The target is a Dabb family protein from Bacillota.

Target sequence: MIVHNLLLKLQDRSSESIENTRKLLLSMGGRIEVIRDLKVFVDIRHAESSYDISLIAKFDSMDDFQTYLPHPVHVEIGNQLKSKLSAAANVCYEE

Starting minibinder: SEEEEAEKARKRMREIVAELRKLLEKLKTASEEEEEKLAEEVIKLAKEQHALAMKFKNNKEVQKLVKENRPLIQEAMDYVFDFQ

All structures and changes in binding described here are computed by a model, not measured.

## Step 1: A46L+Q74V+Q84R

Binder A46 grazes target P70, Q74 contacts target Q66 and L69, and the terminal Q84 forms backbone hydrogen bonds with target H4 and Y68. The variant is inferior by the score, so the starting design remains the parent sequence. No reliable complex is predicted, leaving no contacts to show which substitution is responsible.

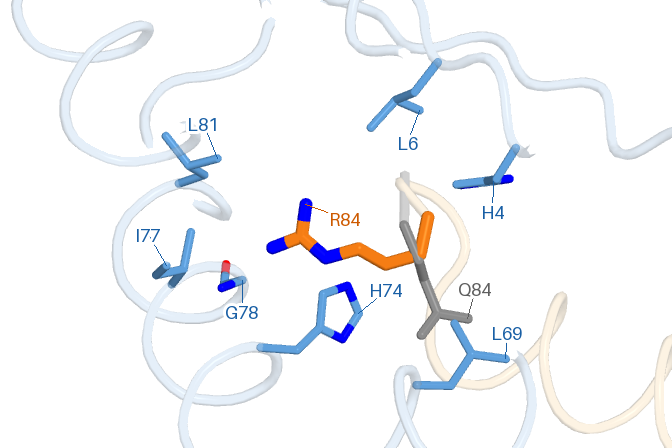
Q84R near target H4, L69 and H74, with the old side chain gray, the new one orange and target residues blue. These views use one predicted model apiece and draw its polar contacts as dashes; the text follows the consensus of the predictions, so the two can differ.

## Step 2: F81Y+D82S+Q84M

F81, on the binder's third helix, rests against target V75 and G78. In the tail, D82 brushes target A88 and N90, while Q84 supplements its hydrogen bonds by touching target L69 and H74. The model finds this variant less likely to bind and cannot place it reliably. It is discarded.

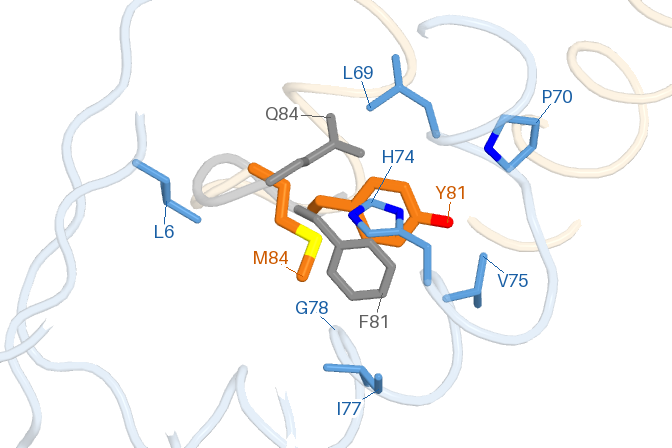
Q84M and F81Y near target L69, H74, V75 and G78.

## Step 3: F81T+Q84W

These substitutions shrink the side chain facing target V75 and enlarge the one beside target L69 and H74. By the score, the pair is inferior, and the parent sequence stands. The bound arrangement is uncertain. All three variants so far replace Q84, which suggests, without isolating it, that glutamine suits the terminus.

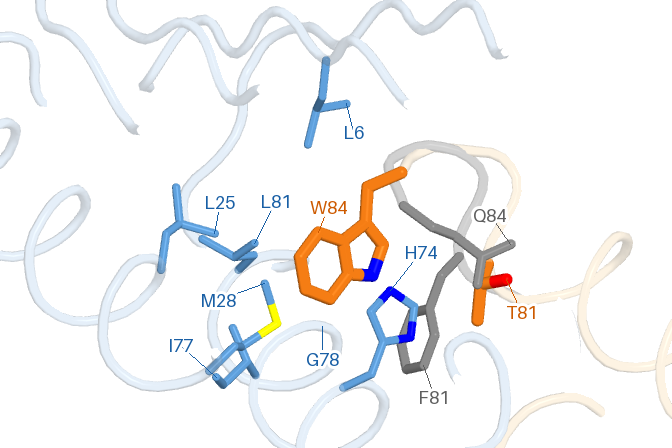
Q84W and F81T near target L6, L25, H74 and G78.

## Step 4: I73L+F81Y

On the third helix, I73 meets target P70, and F81 covers target V75 and G78. The variant is less likely to bind, by the model, and is dropped. Both substitutions are conservative, and without a dependable complex the loss remains unexplained.

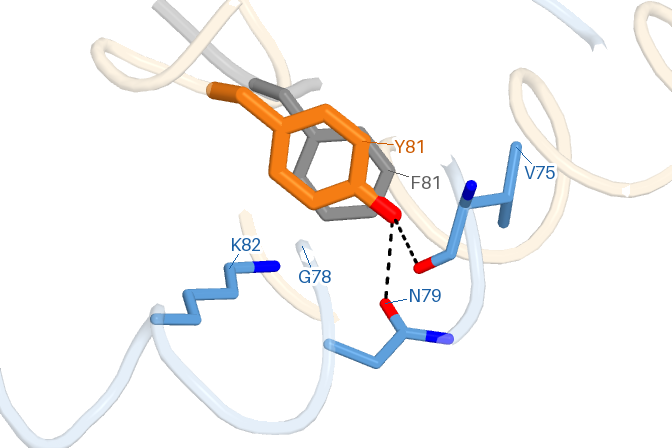
F81Y beside target V75, G78, N79 and K82.

## Step 5: A39F+H50Y

On the second helix, A39 has no steady partner, while H50 lies against target P70, H71 and P72. The result is superior by the score and becomes the parent sequence. F39 reaches target K82, and Y50 keeps the histidine's contacts while adding a hydrogen bond to target H71, although binder K47 leaves target V75. Added nonpolar burial, the new bond, or both may explain the gain.

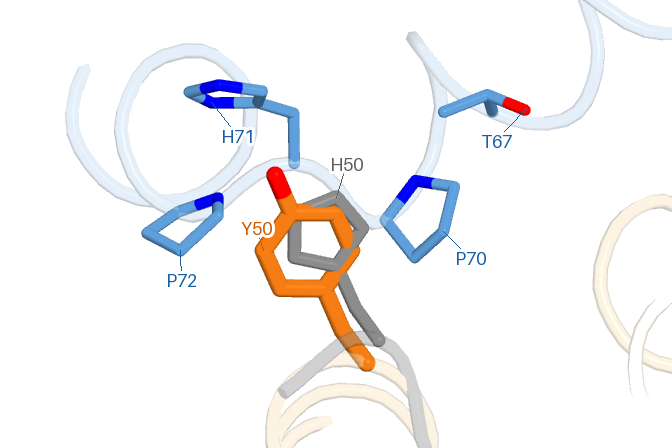
H50Y beside target P70, H71 and P72.

## Step 6: I73V+D78A+D82L

Binder I73 sits against target P70, D78 has no stable contact, and D82 only skims the target. By the model, binding becomes far less likely, and the substitutions are rejected. No credible complex emerges. Trimming the contact with the proline may contribute, as may removing two negative charges.

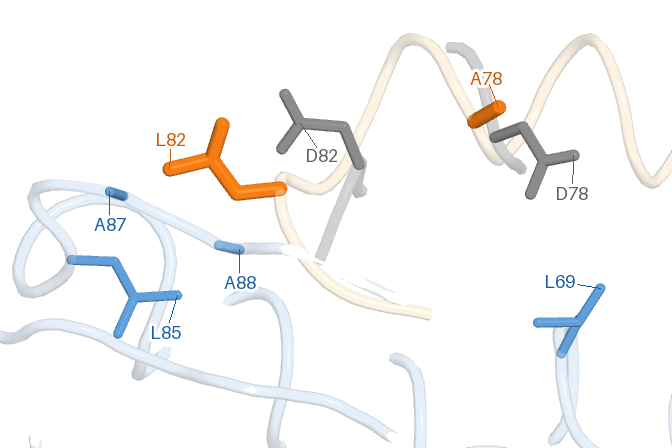
D82L and D78A near target L69, L85, A87 and A88.

## Step 7: E36D+M77Q+F81T

Binder E36 lacks a steady contact, M77 leans on target L69 and P70, and F81 covers target V75, G78 and N79. This combination proves superior by the score and is carried forward.

The binder shifts on the target. D36 forms a salt bridge with target K82, Q77 hydrogen-bonds to target H74 and the L69 backbone, and T81 meets target G78 and K82. Binder F39 moves from target K82 to V75 and N79, and binder I43 also reaches N79. These gains apparently outweigh a lost salt bridge to target D63 and a lost hydrogen bond to target Q66. F81T also appeared in the inferior variant of step 3, so the accompanying substitutions evidently matter.

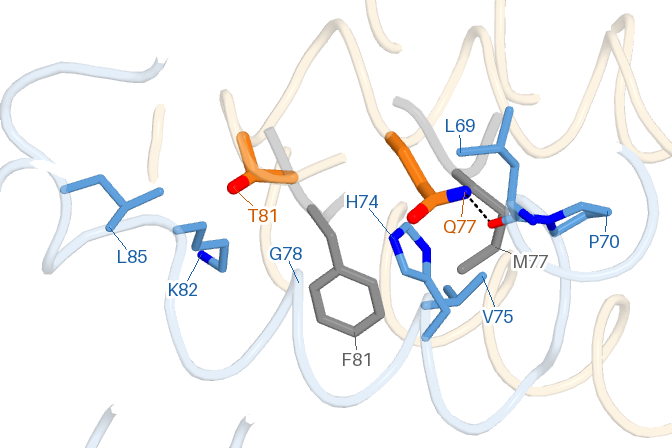
F81T and M77Q near target L69, H74, G78 and K82, with the old binder laid onto the new pose.

## Step 8: E40W+A46E+V80F

Binder E40 lightly touches target N79, A46 grazes target P70, P72 and V75, and V80 rests on target K82. The score marks the variant as far inferior, and it is set aside. Its placement is unresolved, though a carboxylate at position 46 might be costly beside that nonpolar patch, and two new aromatic side chains might crowd the interface.

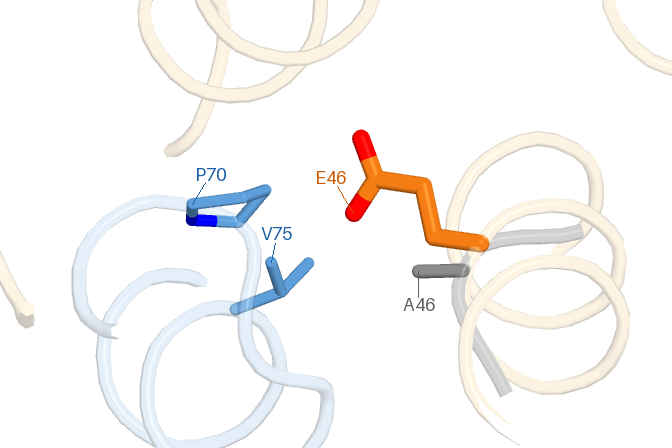
A46E near target P70 and V75, with the variant laid onto the earlier design's pose.

## Step 9: E2N+Q74T

E2, on the first helix, has no steady target contact. Binder Q74 touches target L69, having lost its bond to target Q66 in the shift. The model rates the pair more likely to bind, and both substitutions enter the parent sequence. N2 remains unengaged and T74 still touches L69, so the contacts do not explain the gain.

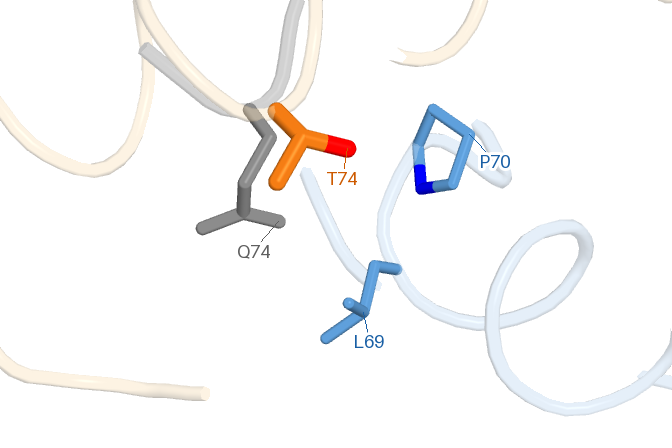
Q74T beside target L69 and P70.

## Step 10: I43F+Q49M

On the second helix, I43 abuts target N79, whereas Q49 has no regular partner. The variant is far inferior by the score and is not retained. No trustworthy complex is predicted; possibly phenylalanine is too large for the space isoleucine fills.

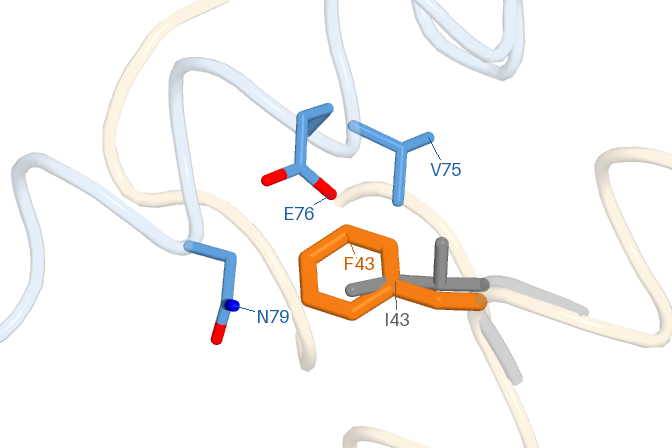
I43F near target V75, E76 and N79, with the variant laid onto the earlier design's pose.

## Step 11: R10K+E19R

Neither R10 nor E19, both on the first helix, steadily contacts the target. Binding is about equally likely, by the model, and the parent sequence is unchanged. The new residues also stay out of the interface, which probably explains why even a charge reversal is tolerated.

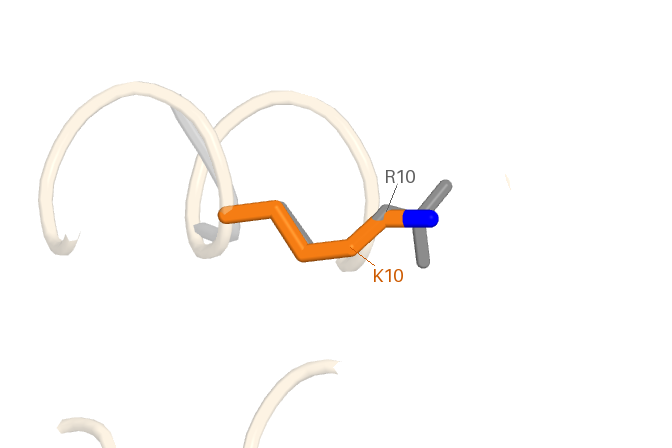
R10K, with no target residue close enough to be drawn.

## Step 12: K47E+F56H

Binder K47 just reaches target P72, and F56 lies in a loop without stable target contact. The variant is comparable by the score and is not adopted. E47 settles against P72 while H56 stays free, suggesting that this contact depends little on charge.

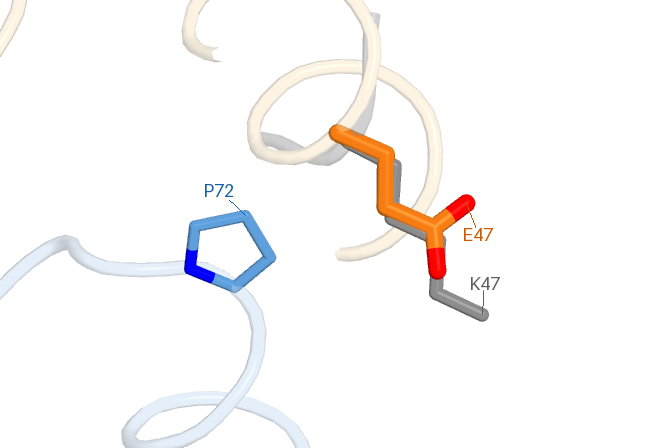
K47E beside target P72.

## Step 13: D36F+K47N+Q84N

Binder D36 pairs with target K82, K47 brushes target P72, and Q84 makes backbone hydrogen bonds with target H4, Y68 and H74. The model judges the variant far less likely to bind, so it is discarded. No reliable arrangement is found. Phenylalanine cannot form the salt bridge, and the shorter asparagine may seat the terminus poorly; either could contribute.

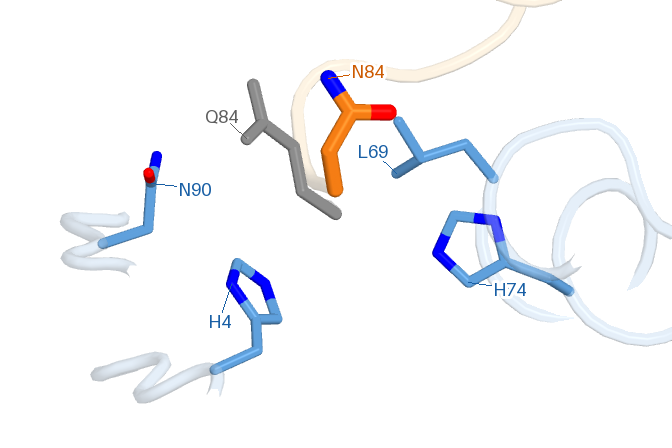
Q84N near target H4, L69, H74 and N90.

## Step 14: E33A+F56H+D82G

Binder E33 and F56 have no steady partners, while D82 skims target L85 and A88. By the score this variant is superior, and it becomes the parent sequence. A33 and H56 remain unengaged, G82 grazes A88, and binder F83 loses target M28. These contacts offer no clear explanation, although glycine may let the tail bend more comfortably.

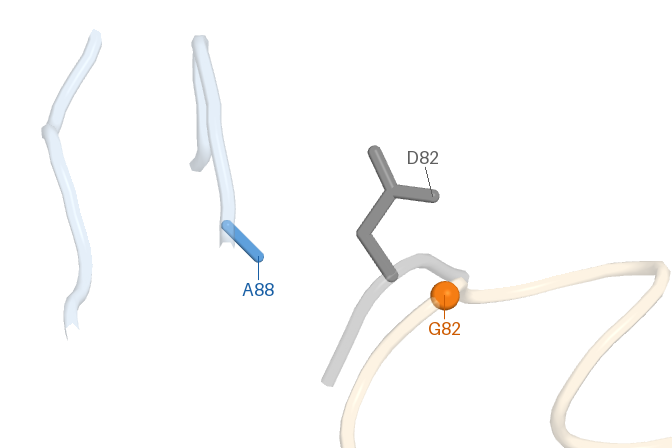
D82G beside target A88.

## Step 15: A46Q+T74V

Binder A46 lies at the edge of target P70 and P72, and T74 meets target L69. The pair is less likely to bind, by the model, and is dropped. Yet Q46 hydrogen-bonds to the P70 backbone and touches P72, and V74 adds contact with P70. Binder K47 loses target P72, so the larger Q46 may displace its neighbor. Added contacts need not improve a design.

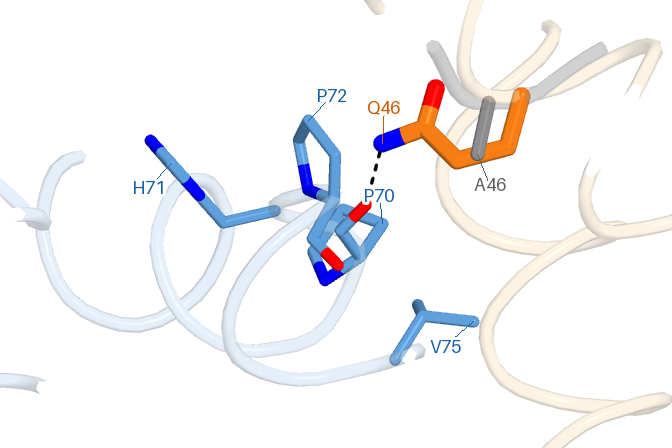
A46Q near target P70, H71, P72 and V75.

## Step 16: Y50H+T74I+Q77M

Binder Y50 lies on target H71 and P72, T74 touches target L69, and Q77 hydrogen-bonds to target L69 and H74. The score is essentially level, and the parent sequence stays. H50 keeps the ring's contacts, I74 adds target P70, and M77 rests on target H74 and V75. Binder R70 and F83 gain target Q66 and L8, respectively. Extra packing may offset the lost hydrogen bonds.

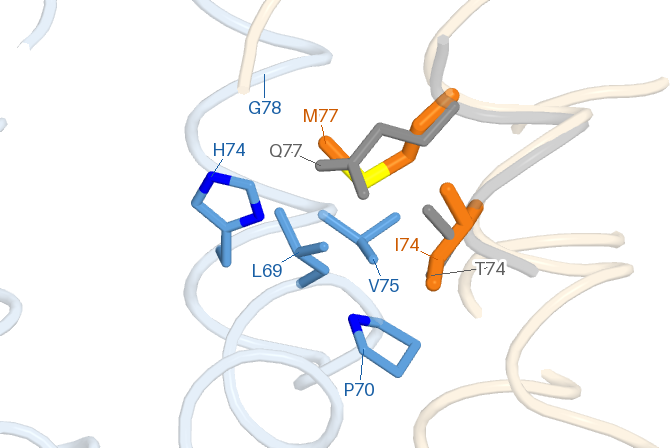
Q77M and T74I near target L69, P70, H74 and V75.

## The resulting design

The best design carries E2N+E33A+E36D+A39F+H50Y+F56H+Q74T+M77Q+F81T+D82G and is, by the model, far more likely to bind than the starting design.

Final sequence: SNEEEAEKARKRMREIVAELRKLLEKLKTASEAEEDKLFEEVIKLAKEQYALAMKHKNNKEVQKLVKENRPLITEAQDYVTGFQ

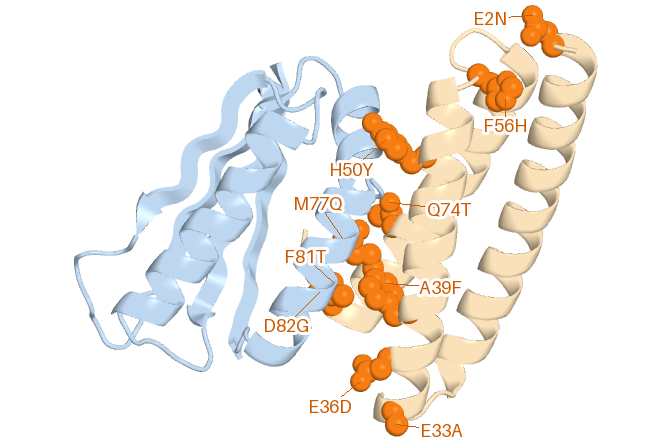
The final complex, with the target pale blue, the binder pale orange and side chains that differ from the start as orange spheres.

The predictions favor two helices covering the target from D63 to K82. On the binder's second helix, they favor acidic D36 opposite target K82, nonpolar F39 and I43 around target V75 and N79, and a ring at position 50 against target H71 and P72. On the third, basic R70 pairs with target D63, branched I73 and T74 cover target P70 and L69, and compact T81 meets target G78. Position 77 appears to accept either hydrogen-bonding glutamine or nonpolar methionine.

In the tail, the favored design has flexible G82, aromatic F83 among target L6, L25, I77 and L81, and Q84 making backbone hydrogen bonds with target H4, Y68 and H74.

The predictions disfavor variants that enlarge binder A46, replace I73 or Q84, or put phenylalanine at position 36 or 43. Because every step combines substitutions, these preferences for individual positions remain inferences.